# Designing a nanobody against a GIY-YIG domain-containing protein

Target, a GIY-YIG domain-containing protein: MTQTPTPSLWLVYMVCCHDGSLYTGITNDLSKRLLAHNAGTASRYTRSRLPVVLAYKESQPTRGKALQREAALKKMSRPQKDRLASPAKT

Starting nanobody, numbered sequentially: QVQLVESGGGVVQPGRSLRLSCAASGFTGYTYLMGWYRQAPGKQRELVASIDYYVSAANYADSVKGRFTISRDNSKNTMYLQMNSLKPEDTAVYYCARYDAYYYGTVELYDYWGQGTQVTVSS

A model of the two together, with the target as the first chain:
């Protein structure tokens, strides 16, 4: 049975922390995850560097693919990550 | 020039309410978060409540959940903190903070702070 591509629930994302550093993660609910970061309950890394702002997101077809992409993003240099990052457009 | 002007602080008895206001003017960046922070004597500044502009939702410190409400009125460019059921431990200087981001080849972050308004809860 062939399906059209289903909208992915999984995202790989980066946030820019208050100190300018980038944090990479995955989520199936970006709004909930961003709120958790800024509440200080998502990660020890971001908890000490609040507030954070969304810098990048991309869809992945599965959680496993999102994890693989997350690992790849974490290995990128800062200039490479900067080229991926885009501001929220209003 | 940018300004954050806080108002609404004061001295009140336990169990009473106050409403803080933070009026903003002159800002041109992309605001991603605004918040109220407080600092009691001898303590570190702590987040009380924030509103995330991307997801349009609020966060609260555990100590104020159910008692404080953060809100905004975009037509007045003003953020509010409604503080109900005030307790002596809420006594602090309250600061309005605004976090803006700019994209120009990388993310550039700016934070802005008001001068603070005193809230004192005592008998």
């Amino acid at each position: 049975m062939t399906q059209t591509p289903t909208p992915s629930l999984w995202l790989v994302y980066m946030v820019c922390c208050h100190d300018g550093s980038l944090y990479t993660g995955i989520t199936n609910d970006l709004s909930k995850r961003l709120l958790a970061h800024n509440a200080g309950t998502a990660s020890r890394y971001t908890r000490s560097r609040l507030p954070v702002v969304l810098a990048y997101k991309e869809s992945q077809p599965t959680r496993g693919k999102a994890l693989q992409r997350e690992a790849a993003l974490k290995k990128m240099s800062r200039p490479q990550k900067d080229r991926l990052a885009s501001p929220a457009k209003t | 020039q940018v300004q954050l002007v806080e108002s609404g602080g004061g001295v009140v008895q336990p169990g009473r309410s106050l409403r803080l206001s933070c009026a903003a003017s002159g800002f041109t960046g992309y605001t991603y978060l605004m918040g109220w922070y407080r600092q009691a004597p001898g303590k570190q500044r702590e987040l009380v409540a924030s509103i995330d502009y991307y997801v349009s939702a609020a966060n609260y410190a555990d100590s104020v959940k159910g008692r404080f409400t953060i809100s905004r009125d975009n037509s007045k460019n003003t953020m509010y903190l409604q503080m109900n059921s005030l307790k002596p431990e809420d006594t602090a200087v309250y600061y309005c903070a605004r976090y803006d981001a700019y994209y120009y080849g990388t993310v550039e972050l700016y934070d802005y702070w008001g001068q603070g308004t005193q809230v004192t809860v005592s008998s």

All structures and outcomes here are computed predictions, untested by experiment.

## CDR1 and CDR3 at the target's strands

Problem: Binder Tyr32 (CDR1) rests on target Pro51, Val52 and Val53, and binder Val107 (CDR3) on target Cys16. Can Y32F/V107P out-bind the starting design?

Solution: Yes, it is predicted to, and becomes the parent for further swaps. Phe32 keeps those contacts, suggesting the hydroxyl is dispensable. Pro107 adds target Val53 and Ala55, perhaps burying more nonpolar surface, though either swap could be responsible.

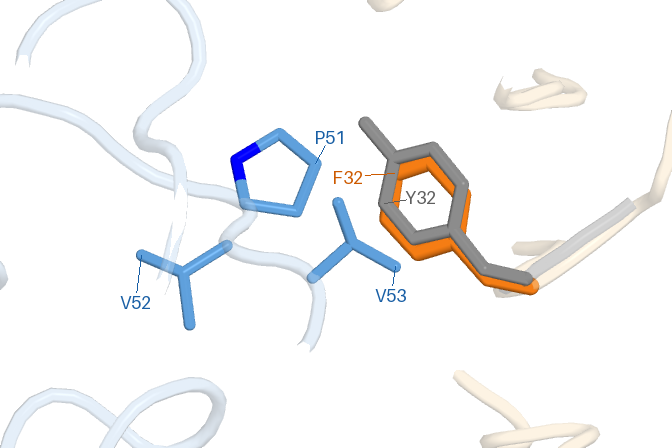
Y32F beside target Pro51, Val52 and Val53, with the old side chain gray, the new orange and the target blue. These views use one predicted model apiece and draw its polar contacts as dashes; the discussion ignores those that don't recur across predictions.

## CDR2 and the flanking loops

Problem: Binder Ala57 (CDR2) touches target Leu35, and binder Asp111 (CDR3) hydrogen-bonds to target His18. Does A57G/D111E favour binding or disfavour it?

Solution: Strongly disfavours it, by prediction. No reliable complex emerges, and the contacts do not explain why such small changes cost so much together.

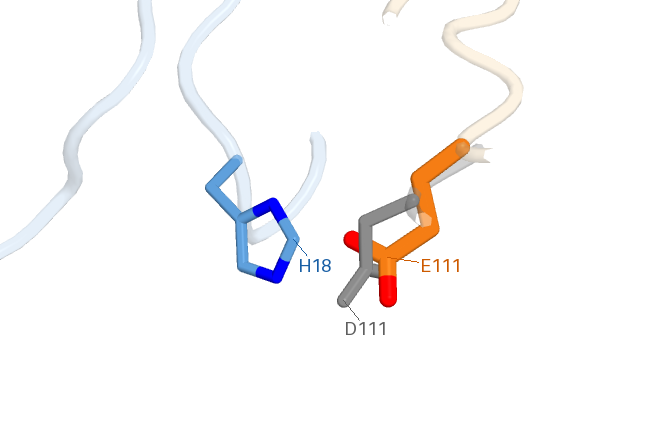
D111E beside target His18.

Problem: In CDR2, Tyr54 and Ala57 lie against the target's helical Leu34 and Leu35, respectively. True or false: Y54M/A57F would boost affinity.

Solution: False; predicted affinity drops sharply, and the binder's placement is uncertain. Losing one ring may remove packing, while adding another may crowd the helix.

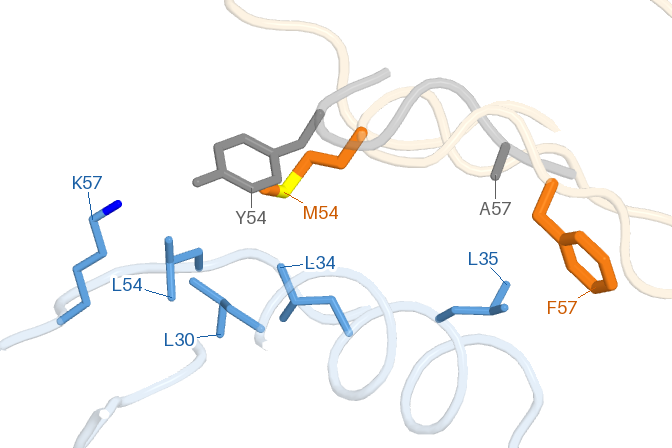
Y54M/A57F near target Leu34, Leu35 and Leu54.

Problem: Binder Phe32 covers target Pro51 through Val53, and binder Ala57 meets target Leu35. Would F32Y/A57G make a stronger or weaker binder?

Solution: Neither; modelled binding is comparable, so the parent stays. Tyr32 keeps the ring's contacts. Gly57 only grazes Leu35, but binder Asp52 now meets that leucine, possibly compensating.

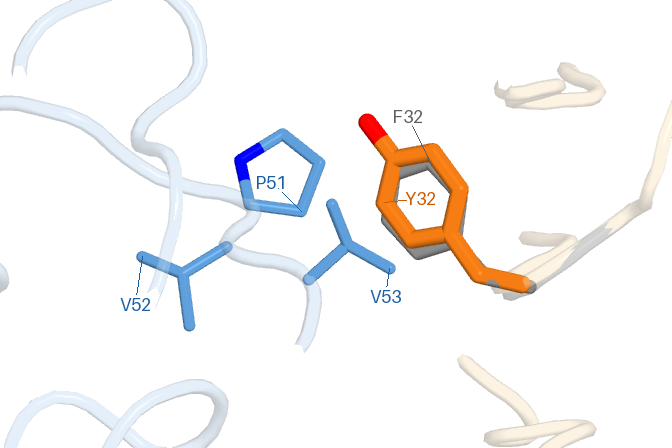
F32Y beside target Pro51, Val52 and Val53.

Problem: F32L/A57H changes the same binder residues, at target Pro51 through Val53 and at Leu35. Does this variant bind more tightly than the parent?

Solution: No, far less tightly in the prediction, with no dependable arrangement. Leucine may cover the patch less well than a ring, or histidine may crowd the helix.

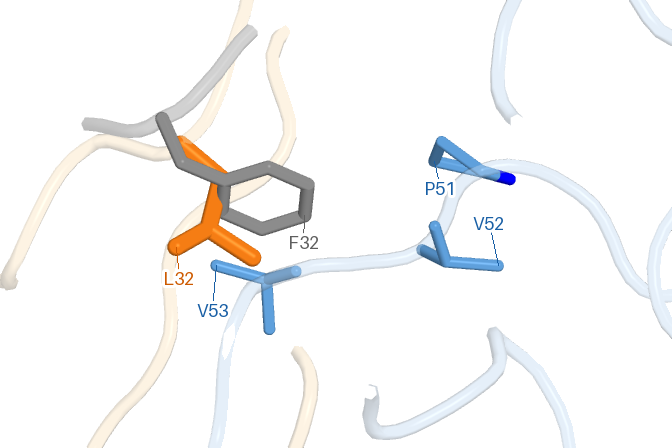
F32L overlaid on the parent's pose, near target Pro51, Val52 and Val53.

## CDR2 and CDR3 across helices and strands

Problem: Binder Ser56 (CDR2) has no lasting target contact, while binder Ala101 (CDR3) touches target Val53. Is S56D/A101L a weaker or stronger partner?

Solution: Stronger, the prediction suggests, and it becomes the parent. Leu101 reaches target Cys16 and Ala55, while Asp56 stays unengaged. The binder shifts: its Thr31, Leu33 and Val55 gain target Val53, Pro51 and Leu30, respectively, as its Phe32 largely withdraws. This repacking may matter more than either side chain.

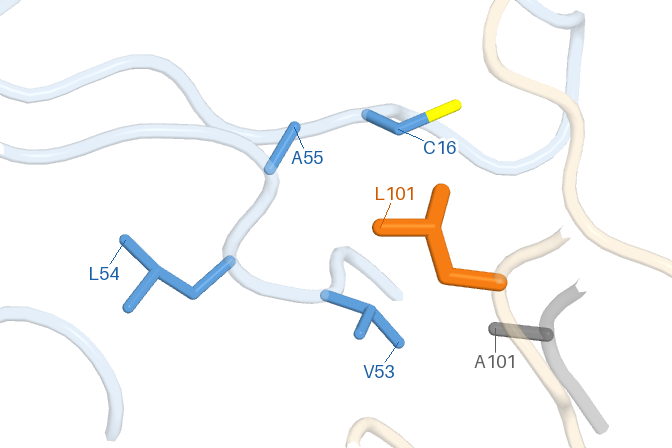
A101L near target Cys16, Val53 and Ala55.

Problem: In CDR2, Asp52 grazes target Leu34, while Asn59 hydrogen-bonds to target Asn38's backbone and touches target Ala39. Can D52K/N59Y out-bind the parent?

Solution: No, it is predicted to fall far short, without a settled placement. Tyrosine probably cannot reproduce asparagine's short hydrogen bond, and the charge reversal may disturb CDR2.

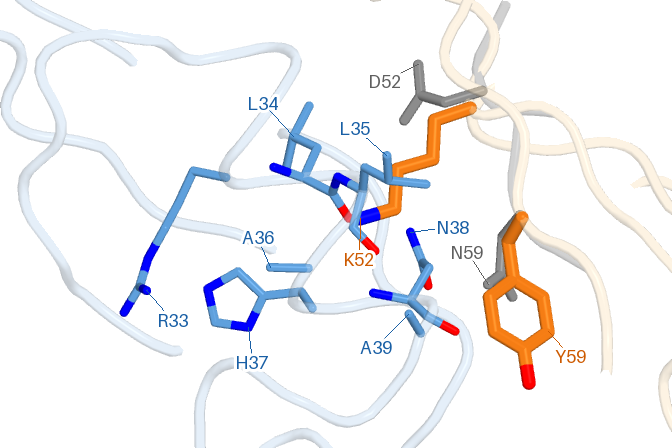
D52K/N59Y overlaid on the parent's pose, near target Leu34, Asn38 and Ala39.

Problem: Binder Leu101 contacts target Cys16 and Ala55, and binder Pro107 now contacts target Leu22 and Asp82. Does L101M/P107L favour binding or disfavour it?

Solution: Disfavours it, as modelled. Leu107 takes over Cys16 and Ala55, Met101 moves to target Val53, and binder Thr31, Leu33 and Val55 lose their recent gains. The swaps seem to undo the shift.

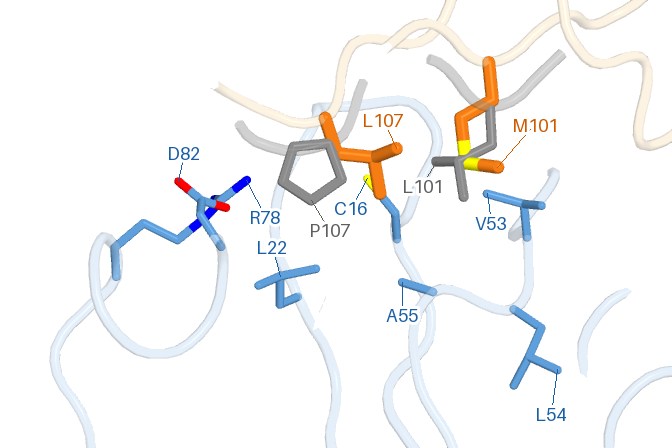
L101M/P107L near target Cys16, Leu22, Val53 and Ala55.

Problem: Binder Tyr54 lies against target Leu54 and Lys57. Binder Tyr103 (CDR3) touches target Asp82, Ser86 and Pro87, hydrogen-bonding to Asp82's backbone. True or false: Y54D/Y103Q would boost affinity.

Solution: False; computed affinity falls steeply, leaving no credible complex. Smaller polar side chains probably cannot replace the rings' broad packing.

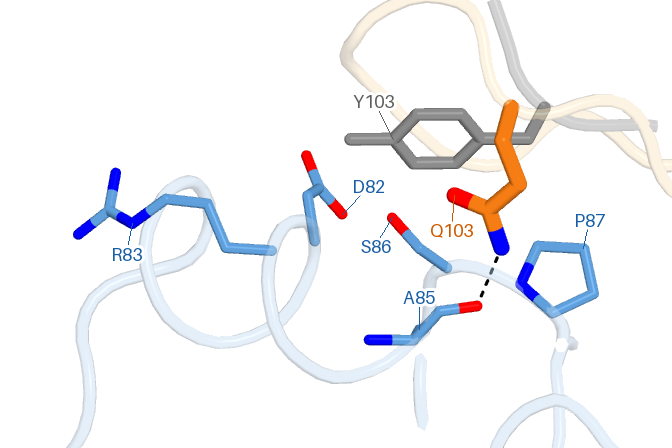
Y103Q near target Asp82, Ser86 and Pro87.

## Around target His18 and Val53

Problem: Binder Ala58 (CDR2) brushes target Leu35, and binder Leu109 (CDR3) sits on target Cys16, Cys17 and Val53. Would A58F/L109M make a stronger or weaker binder?

Solution: Much weaker, by prediction. Phe58 gains nothing, while Met109 keeps Cys17 but slides to target His18, Pro51 and Val52. Binder Thr31, Leu33 and Val55 lose contacts, suggesting a poorer overall fit.

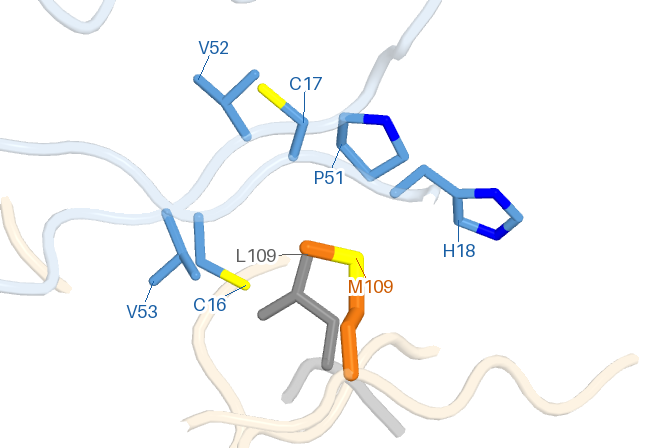
L109M among target Cys16, Cys17, His18 and Pro51.

Problem: G105P/L109F replaces CDR3's Gly105, which skims target Asp82, and Leu109, on target Cys16, Cys17 and Val53. Does the variant bind more tightly?

Solution: No, it is expected to bind far less tightly, and its position is unresolved. Proline may restrict the loop, or phenylalanine may overfill leucine's site.

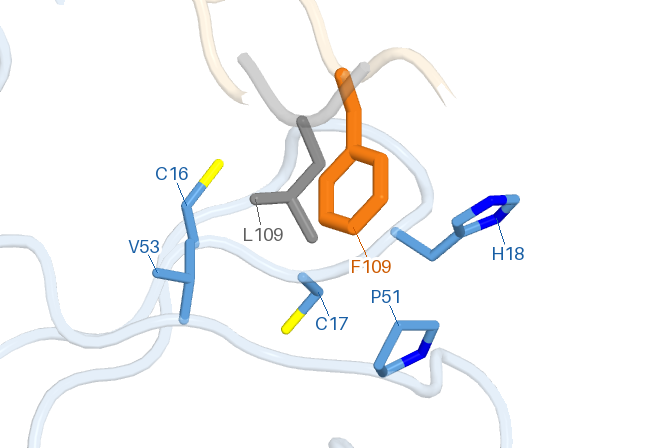
L109F near target Cys16, Cys17 and Val53.

Problem: Binder Phe32 now only grazes target Val53, and binder Ala57 brushes target Ser31 and Leu35. Is F32L/A57K a weaker or stronger partner?

Solution: Much weaker, it appears from the model, with no convincing placement. Such light contacts explain little, though lysine may lack room, or the ring may support CDR1.

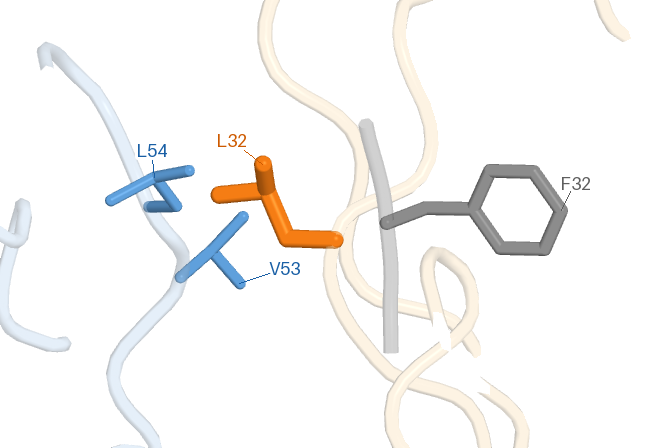
F32L overlaid on the parent's pose, near target Val53 and Leu54.

Problem: In CDR3, Glu108 just reaches target Cys16, and Asp111 just reaches target His18. Can E108R/D111E out-bind the parent?

Solution: Yes, in the prediction it can, and both swaps carry forward. Glu111 hydrogen-bonds to His18, Arg108 remains peripheral, and binder Asn59 gains target Leu35. Glutamate's longer reach may help, but so may the charge reversal.

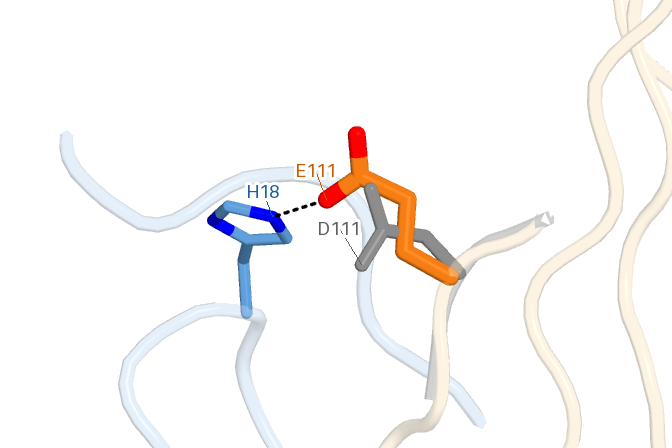
D111E beside target His18.

Problem: Binder Thr31 (CDR1) lightly touches target Val53 and Leu54, while binder Tyr53 (CDR2) has no persistent contact. Does T31R/Y53S favour binding or disfavour it?

Solution: Neither, the prediction suggests, so the parent stays. Arg31 rests on target Leu54 and hydrogen-bonds to the backbone there and at Ala55, while binder Asn59 loses target Leu35. Desolvating and ordering arginine may offset the new bonds.

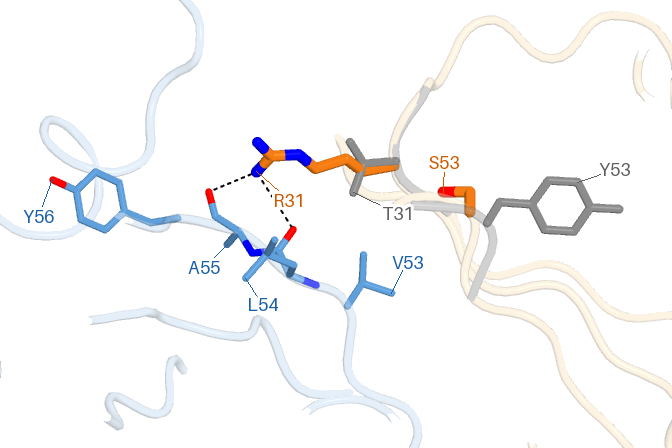
T31R/Y53S with target Val53, Leu54 and Ala55.

Problem: Binder Phe32 skims target Val53, and binder Tyr99 (CDR3) leans on target His18 and Pro51. True or false: F32D/Y99D would boost affinity.

Solution: False; predicted affinity plunges, and no clear complex forms. Carboxylates are probably costly to bury against this largely nonpolar patch.

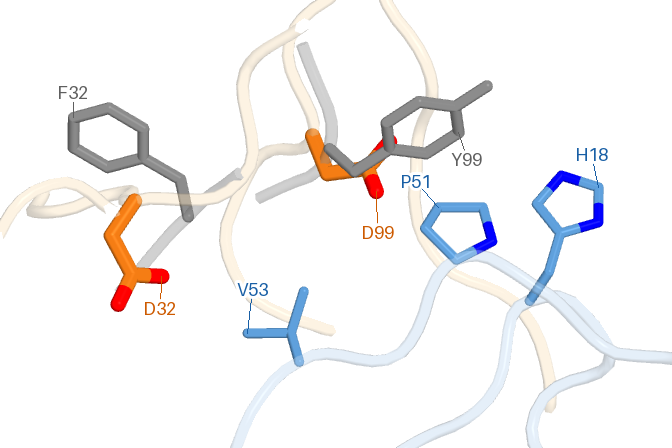
F32D/Y99D overlaid on the parent's pose, near target His18, Pro51 and Val53.

Problem: Binder Leu101 touches target Cys16 and Ala55. Binder Pro107 meets target Leu22 and Asp82, its backbone hydrogen-bonding to target Arg78. Would L101A/P107V make a stronger or weaker binder?

Solution: Neither; computed binding is comparable, and the parent stays. Ala101 touches target Val53. Val107 keeps proline's contacts, adding Cys16 and a backbone hydrogen bond to Asp82, which may compensate for the lost leucine.

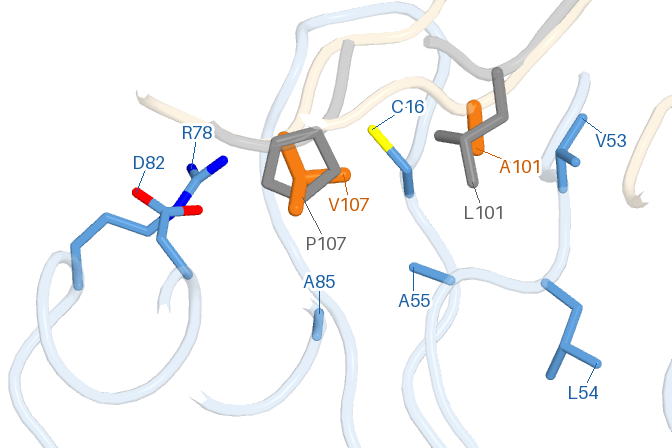
L101A/P107V near target Cys16, Val53, Arg78 and Asp82.

Problem: Binder Thr31 brushes target Val53 and Leu54, and binder Leu109 nestles against target Cys16, Cys17 and Val53. Does T31I/L109W bind more tightly than the parent?

Solution: No, far less tightly as modelled, with no trustworthy arrangement. Tryptophan may be too bulky here, though isoleucine could contribute.

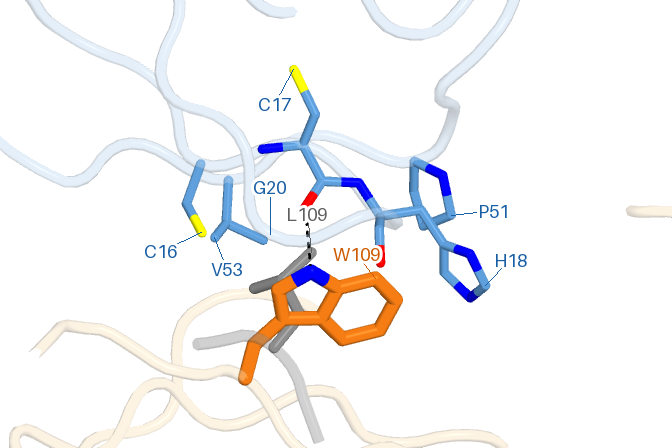
L109W near target Cys16, Cys17 and Val53.

## The whole interface

The best design carries Y32F/S56D/A101L/V107P/E108R/D111E and is predicted to bind far better than the starting nanobody.

Its sequence: QVQLVESGGGVVQPGRSLRLSCAASGFTGYTFLMGWYRQAPGKQRELVASIDYYVDAANYADSVKGRFTISRDNSKNTMYLQMNSLKPEDTAVYYCARYDLYYYGTPRLYEYWGQGTQVTVSS

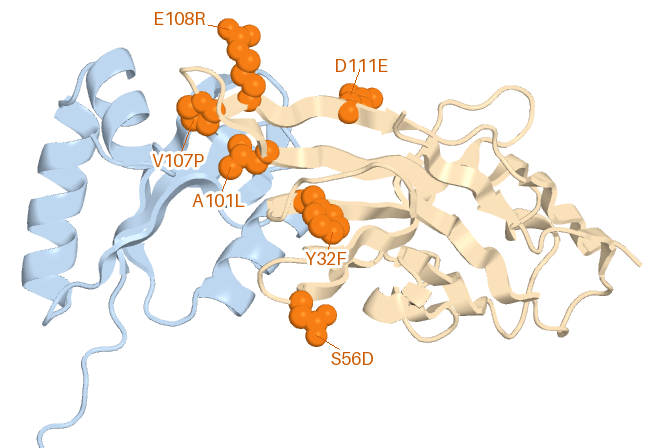
The final complex, with the target pale blue, the binder pale orange and changed side chains as orange spheres.

The predictions favour a nonpolar centre, with binder Leu109 on target Cys16, Cys17 and Val53, and binder Leu33 and Tyr99 around target Pro51. At binder positions 101 and 107, leucine with proline and alanine with valine serve comparably. Binder Val55 supplies compact packing against target Leu30 and Leu34, while the rings of binder Tyr54 and Tyr103 cover target Leu54 and Pro87, respectively.

Hydrogen-bonding side chains suit the edges: binder Asn59 to target Asn38's backbone, binder Thr106 to target Arg78 and Asp82, and binder Glu111 to target His18.

The predictions disfavour replacing binder Leu109, enlarging position 57, or removing the rings at 32, 54, 99 and 103. Each warning rests on paired swaps, so the individual costs remain uncertain.